# Designing a minibinder against RimP

Our target is ribosome maturation factor RimP from Porphyromonas.

Target sequence: MSLDTAIIEKYIQELLSPEEFIVKITLSPSNDIDVIIDSEKGITIERCVTLSKEFEKSFNRDETDFSLQIGSACLTSPFSHPRQYQKHIGKPVRVITKEGVRFDGVLKSYNENSFCVVCSELVKSPDGRHRKRHYQDVEHIFRYEEIKSTTYRFD

Starting binder: GFEELERIAKEIMRELNGKNKDIENLLKRLLKAAKKENVKDMKAIKENLKEQMVSVMRNKKVLKLLMKLDKVIDEEIKEIERRQAQ

Predicted complex (target, then binder):
């Protein structure tokens, strides 16, 4: 009698506050449930414990044997939910396209289909004699389907 | 100093023995940020490490080490900021 990820998602979603969202649910054949939650304001260890206790009340452990771990999204993990873009507006990001091209910049905006990253790009002097570095901000708009990953950028 | 930070981070990784990739990755990024004296990244990693403690809350030894690391990160940030102000 295996649990179903759709059922798990429904129960977890009902426990979440408006700021919280499910990033990922995994369920093993042995009923090992792993749920990753994130929040626009961050999520505390106490909140994850509370969520775990409330979920276990929804399932009678005497009738269904499972293990449960509810955790928070890791800073090093690629974005996998649109609200992670909202959470990172104004923050440094690294975008890698499906072609493998890397863009390092600051996340400016997002919508349901695309997002915008502002990259500081070096511009050479037209006459070649002026060797000062000249940078300008270039906006790059990406459709989610053309990227391999977006992550917080460490310097 | 950095040596204390590195020692604790490596001990945590040994105790985890590959069983928590997220914390391992954060610790590796922490050591890189500390070497570069990048306080901004050190602070971001510190806050996310606190969130990730839920994944090891039943491992008292790792949890104690992470709590100790949190304090040592603060001390190292103060040391870096003192050096950069000179």
């Amino acid at each position: 009698m295996s649990l179903d990820t759709a059922i798990i998602e429904k129960y977890i979603q009902e426990l979440l506050s408006p700021e919280e969202f499910i990033v990922k649910i995994t369920l093993s054949p042995s009923n090992d449930i792993d749920v990753i939650i994130d929040s626009e304001k961050g999520i505390t260890i106490e909140r994850c414990v509370t969520l775990s206790k409330e979920f276990e009340k929804s399932f009678n452990r005497d009738e269904t044997d499972f293990s449960l771990q509810i955790g928070s999204a890791c800073l090093t993990s690629p974005f996998s939910h649109p609200r992670q873009y909202q959470k990172h507006i104004g923050k440094p990001v690294r975008v890698i396209t499906k072609e493998g091209v890397r863009f390092d910049g600051v996340l400016k905006s997002y919508n349901e289909n695309s997002f915008c990253v502002v990259c500081s790009e070096l511009v050479k002097s037209p006459d070649g004699r002026h060797r000062k570095r000249h940078y300008q901000d270039v906006e790059h708009i990406f459709r989610y389907e053309e990227i391999k990953s977006t992550t917080y950028r460490f310097d | 100093g950095f040596e204390e930070l590195e020692r604790i981070a490596k001990e945590i990784m040994r105790e985890l023995n590959g069983k928590n990739k997220d914390i391992e990755n954060l610790l590796k990024r922490l050591l890189k940020a500390a070497k570069k004296e990048n306080v901004k990244d050190m602070k971001a990693i510190k806050e996310n490490l606190k969130e990730q403690m839920v994944s090891v809350m039943r491992n008292k030894k790792v949890l104690k080490l992470l709590m100790k690391l949190d304090k040592v990160i603060d001390e190292e940030i103060k040391e870096i900021e003192r050096r950069q102000a000179q």

Every structure and binding change we discuss comes from a computational model assessing predicted interfaces, not from measurement.

## 1. Candidate E51D, Q52M, M53S

We begin with three mutations in binder helix 3. Glu51 grazes the target around Ser72, Gln52 hydrogen-bonds to the backbone of target Ser72 and Ala73, and Met53 rests on target Ile45.

Under these mutations, predicted affinity drops sharply. The model finds no reliable placement for the binder. Methionine cannot reproduce the hydrogen bonds of glutamine's amide, which may matter, but we cannot separate the three changes. The starting design remains our baseline.

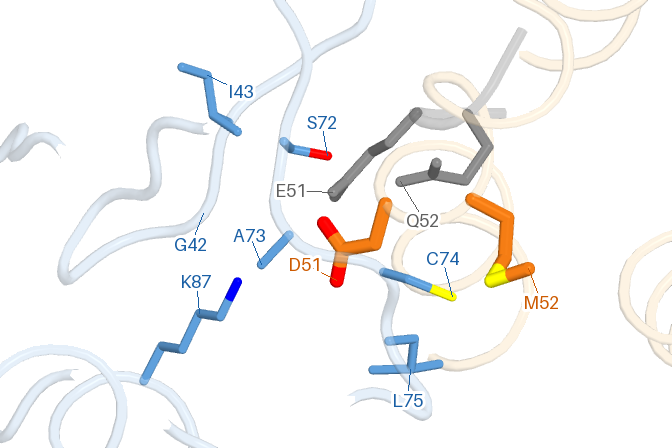
Q52M and E51D near target Ser72, Ala73 and Cys74, with old side chains gray, new ones orange and target residues blue. Here and below, any dashes link polar atoms that lie close in one sampled model; a bond that most other predictions lack is treated as absent in the text.

## 2. Candidate D22L, L26N, Q52E

In binder helix 2, Asp22 touches target Cys74, while Leu26 spans Cys74 and Thr76. The binder's Gln52 also changes again.

The predicted effect on binding is strongly unfavorable. No convincing bound arrangement emerges. Plausibly, asparagine gives up hydrophobic packing, and glutamate cannot donate a hydrogen bond to the target backbone.

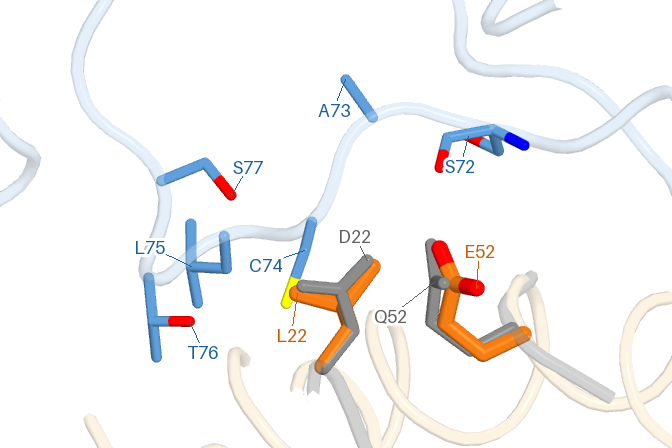
Q52E and D22L, overlaid on the baseline pose, beside target Ser72 through Ser77.

## 3. Candidate N38D, D41H, N48E

The binder's loop residue Asn38 brushes target Asp155. In helix 3, Asp41 hydrogen-bonds to target Tyr152 and the Asp155 backbone, and Asn48 to the backbone of target Ala73 and Leu75.

With these mutations in place, modelled binding is far weaker than the baseline's. The new contacts are too uncertain to read, though disturbing two hydrogen-bonding sites together is a likely cause.

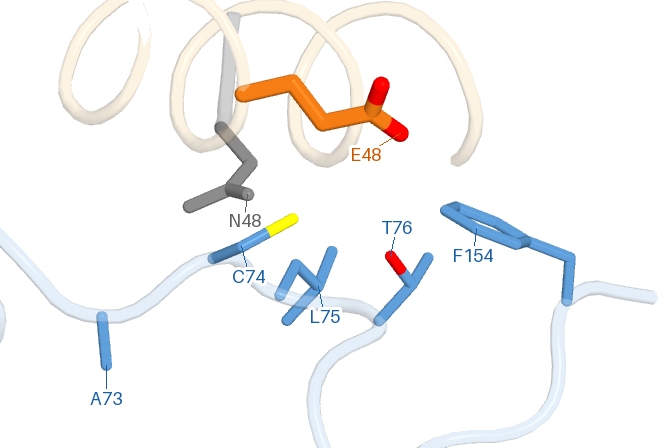
N48E beside target Ala73, Cys74 and Leu75.

## 4. Candidate N48L, E51Q, M53Q

Along binder helix 3, we replace the backbone-binding Asn48, the lightly engaged Glu51, and Met53, which lies against target Ile45.

This variant's computed binding is much weaker than that of the baseline. Gln53 still meets target Ile45, but Leu48 only skims target Leu75 and Tyr152. The binder shifts, and helix 2 loses contacts with target Cys74 and Thr76. Perhaps the asparagine's hydrogen bonds help hold everything in register.

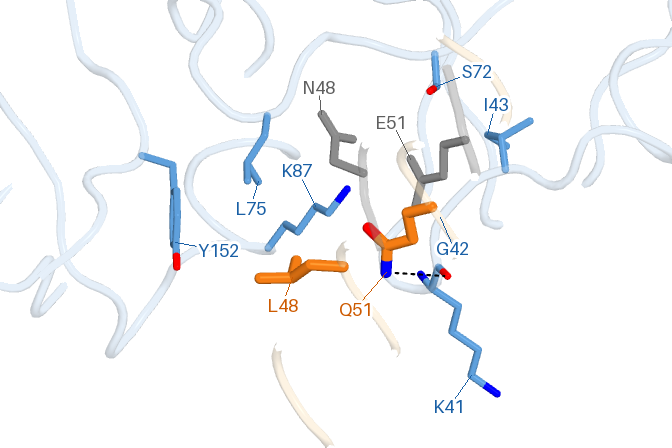
E51Q and N48L near target Ile43, Ser72, Leu75 and Tyr152.

## 5. Candidate L26G

Now a single mutation removes the helix 2 leucine side chain that covers target Cys74 and Thr76.

Against the baseline, predicted affinity is far lower. The model cannot settle on a pose. Glycine probably leaves a gap at the interface, and its flexibility may also loosen the helix.

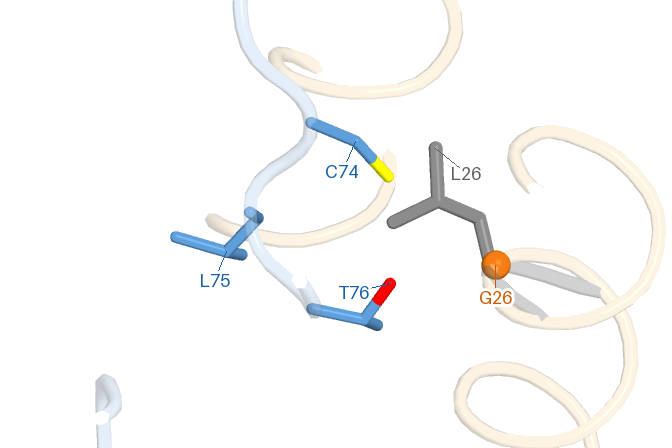
L26G, overlaid on the baseline pose, beside target Cys74, Leu75 and Thr76.

## 6. Candidate I45V

The binder's own Ile45, in helix 3, sits against target Phe154. Valine is one carbon smaller.

Under I45V, expected affinity falls steeply. We have no trustworthy complex to inspect, but isoleucine's extra reach may be needed beside that aromatic ring.

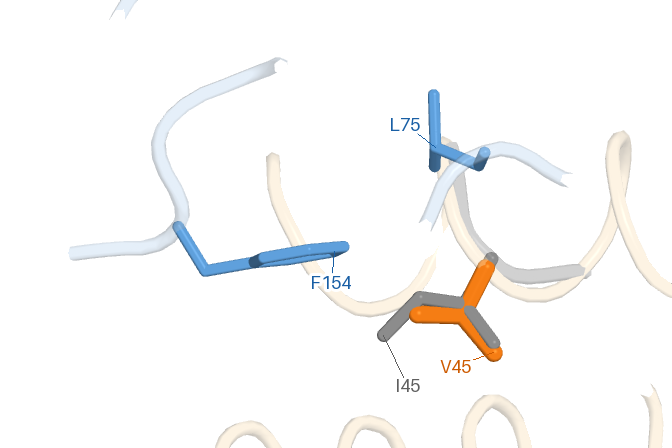
I45V, overlaid on the baseline pose, near target Leu75 and Phe154.

## 7. Candidate R29Y, A44L, M57L

On the binder, Arg29 in helix 2 contacts target Phe154, Ala44 in helix 3 scarcely reaches target Leu75 and Tyr152, and Met57 in a loop rests on target Val49.

The predicted effect is favorable, and this becomes our baseline. Tyr29 spans target Thr76 and Phe154, Leu44 presses against Leu75 and Tyr152, and Leu57 makes only glancing contact. Binder Asn38 gains a hydrogen bond to target Asp155, although both bonds to the target's Ala73 backbone disappear. Fuller hydrophobic packing likely outweighs the losses, but we cannot credit any one mutation.

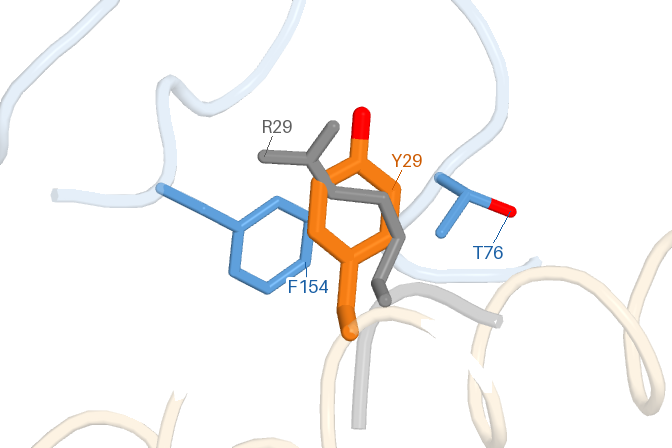
R29Y with target Thr76 and Phe154.

## 8. Candidate D22Y, K40R, L44I

Binder Asp22 touches target Cys74. In helix 3, Lys40 grazes target Tyr152, and the new Leu44 meets target Leu75 and Tyr152.

With these in place, predicted binding is weaker than the baseline's. Tyr22 keeps its partner, Arg40 reaches target Pro92, and Ile44 adds target Lys91. However, binder Asn25 and Leu26 both let go of target Thr76, which may cost more than the additions bring.

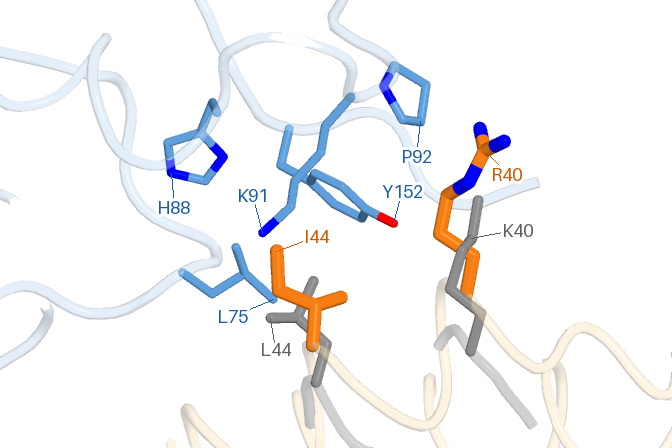
L44I and K40R near target Leu75, Lys91, Pro92 and Tyr152.

## 9. Candidate L26F

We return to binder Leu26, over target Cys74 and Thr76, this time with an aromatic ring.

The L26F variant's modelled binding is on par with the baseline's, so leucine stays. Phe26 keeps only target Thr76. The pose shifts, with helix 3 gaining contacts as helix 2 loses some. Taken with the glycine result, this suggests that hydrophobic bulk matters here more than exact shape.

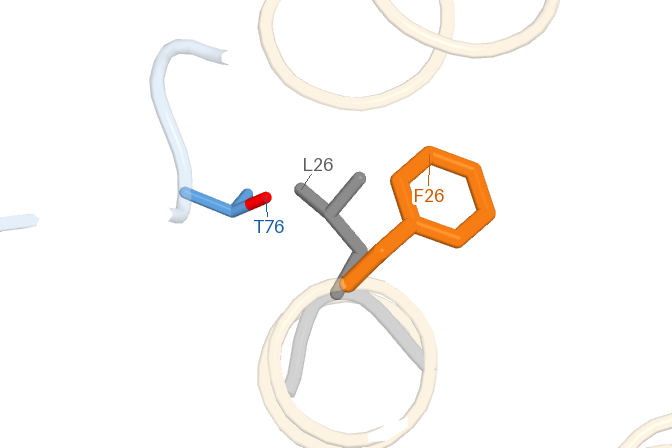
L26F beside target Thr76, with the old binder overlaid on the new pose.

## 10. Candidate E51A

In the current baseline, Glu51 on binder helix 3 hydrogen-bonds to target Ser72. Alanine leaves just a methyl group.

Relative to the baseline, computed affinity is similar, and we keep glutamate. Ala51 merely brushes target Ile43 and Ser72. The lost bond seems worth little, perhaps because water competes for it.

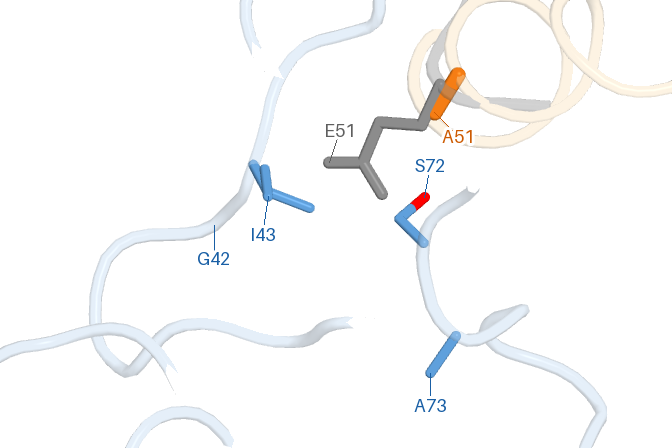
E51A near target Ile43 and Ser72.

## 11. Candidate N25D

Asn25, in binder helix 2, leans on target Thr76. Aspartate has nearly the same shape but carries a negative charge.

Under N25D, predicted affinity goes up, and we carry the mutation forward. Asp25 keeps the same contact, while binder Asn48 regains its bond to the target's Ala73 backbone and its contact with Cys74. The gain may come from subtle reseating, since the local contact does not explain it.

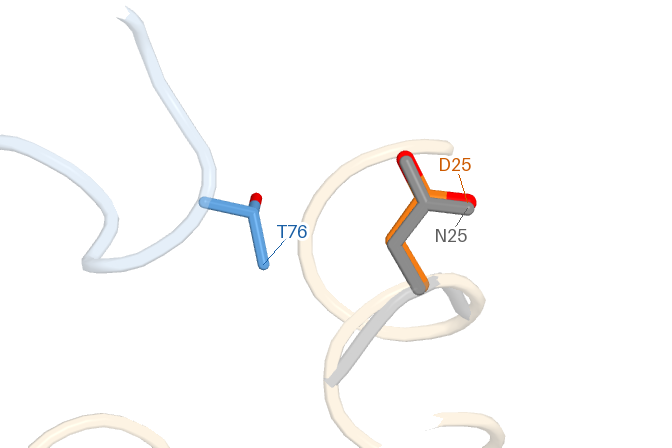
N25D beside target Thr76.

## 12. Candidate K40H, L44I, N48D

In binder helix 3, Lys40 now skims target Pro92, Leu44 rests on target Tyr152, and Asn48 holds the backbone of target Ala73 and Leu75.

For binding, the prediction is strongly unfavorable. His40 and Ile44 make only faint contact. Asp48 keeps the Leu75 bond but loses Ala73, possibly because its side chain cannot donate a hydrogen bond. Binder Asn38, Asp41 and Glu51 also lose hydrogen bonds, so the damage looks widespread.

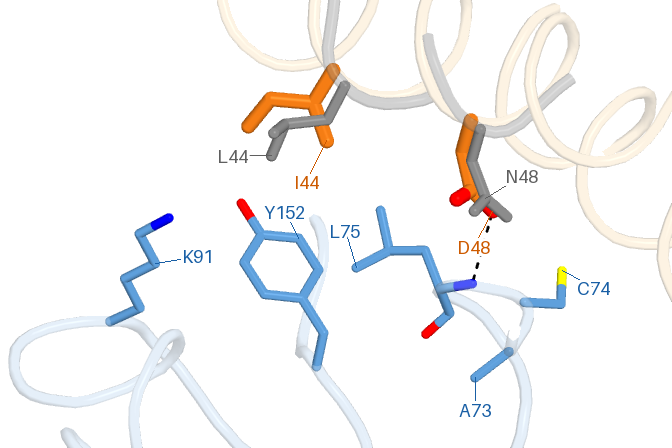
N48D and L44I near target Ala73, Leu75 and Tyr152.

## 13. Candidate D22S, N38Y, M53V

Here binder Asp22 contacts target Cys74, the loop's Asn38 hydrogen-bonds to target Asp155, and Met53 just reaches target Ile45.

With these mutations in place, expected binding is far weaker than the baseline's. Each new residue touches the same partner, but Tyr38 makes no hydrogen bond. Binder Asp41 and Asn48 also lose their bonds to target Tyr152 and Ala73, respectively. Added packing apparently cannot replace these polar links.

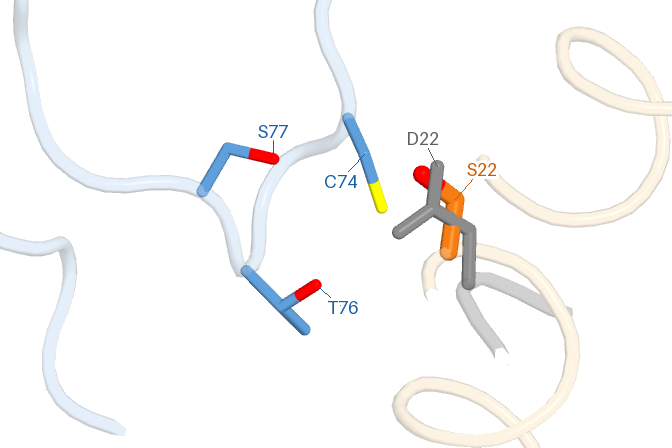
D22S near target Cys74, Thr76 and Ser77.

## 14. Candidate K36Q, N38T, S55V

Binder Lys36, in helix 2, hydrogen-bonds to the backbone of target Asp155, a residue that Asn38 also bonds to. Ser55, in helix 3, grazes target Gln69.

This variant's predicted binding falls far below that of the baseline. Val55 settles against target Gln69, but Gln36 and Thr38 hardly reach Asp155. Losing both bonds, and a positive charge near this acidic chain end, is a reasonable explanation.

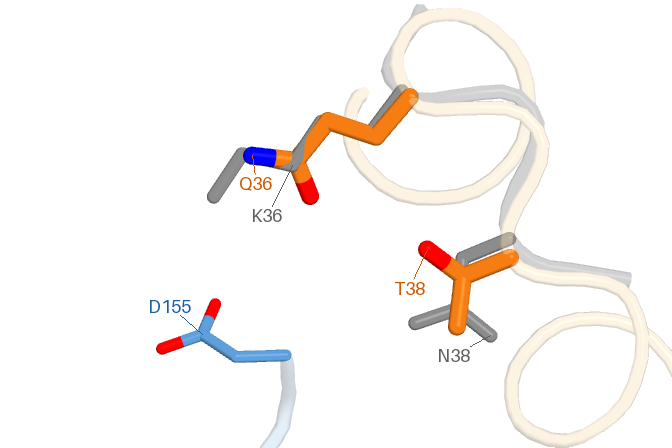
K36Q and N38T beside target Asp155.

## 15. Candidate I45V

We meet I45V again, now on the updated baseline, where binder Ile45 still lies against target Phe154.

Compared with the baseline, computed affinity is much lower. Val45 still touches Phe154, while binder Asn48 loses target Ala73 and Cys74. Candidate 7 tolerates those same losses, so contacts alone do not explain the size of the drop. Looser packing around the smaller side chain may contribute.

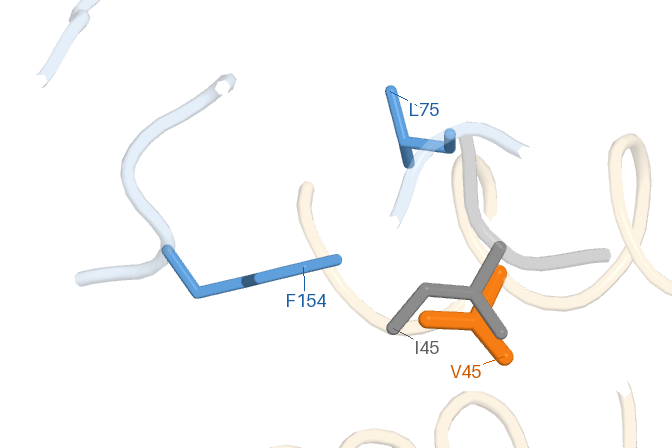
I45V near target Leu75 and Phe154.

## What this target wants

Our best design is candidate 11, carrying N25D, R29Y, A44L and M57L. Its predicted binding is far better than the start's, and its interface is modelled with confidence.

Final binder: GFEELERIAKEIMRELNGKNKDIEDLLKYLLKAAKKENVKDMKLIKENLKEQMVSVLRNKKVLKLLMKLDKVIDEEIKEIERRQAQ

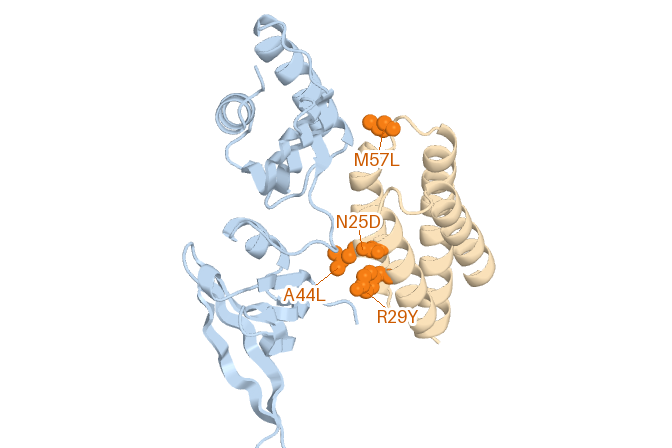
The final complex, with target pale blue, binder pale orange, and the side chains changed by N25D, R29Y, A44L and M57L as orange spheres.

The predictions favor hydrophobic cover over target Cys74, Thr76, Tyr152 and Phe154. On the binder, that means isoleucine at 45 and leucine or phenylalanine at 26, probably joined by Tyr29 and Leu44. Aspartate is preferred to asparagine at 25, while position 51 tolerates alanine.

They also appear to favor binder amides at 48 and 52 facing the target backbone from Ser72 to Leu75, and binder Lys36, Asn38 and Asp41 around target Asp155, although this evidence comes from combined mutations. They argue against shrinking positions 26 or 45, and against giving up those hydrogen bonds for extra packing.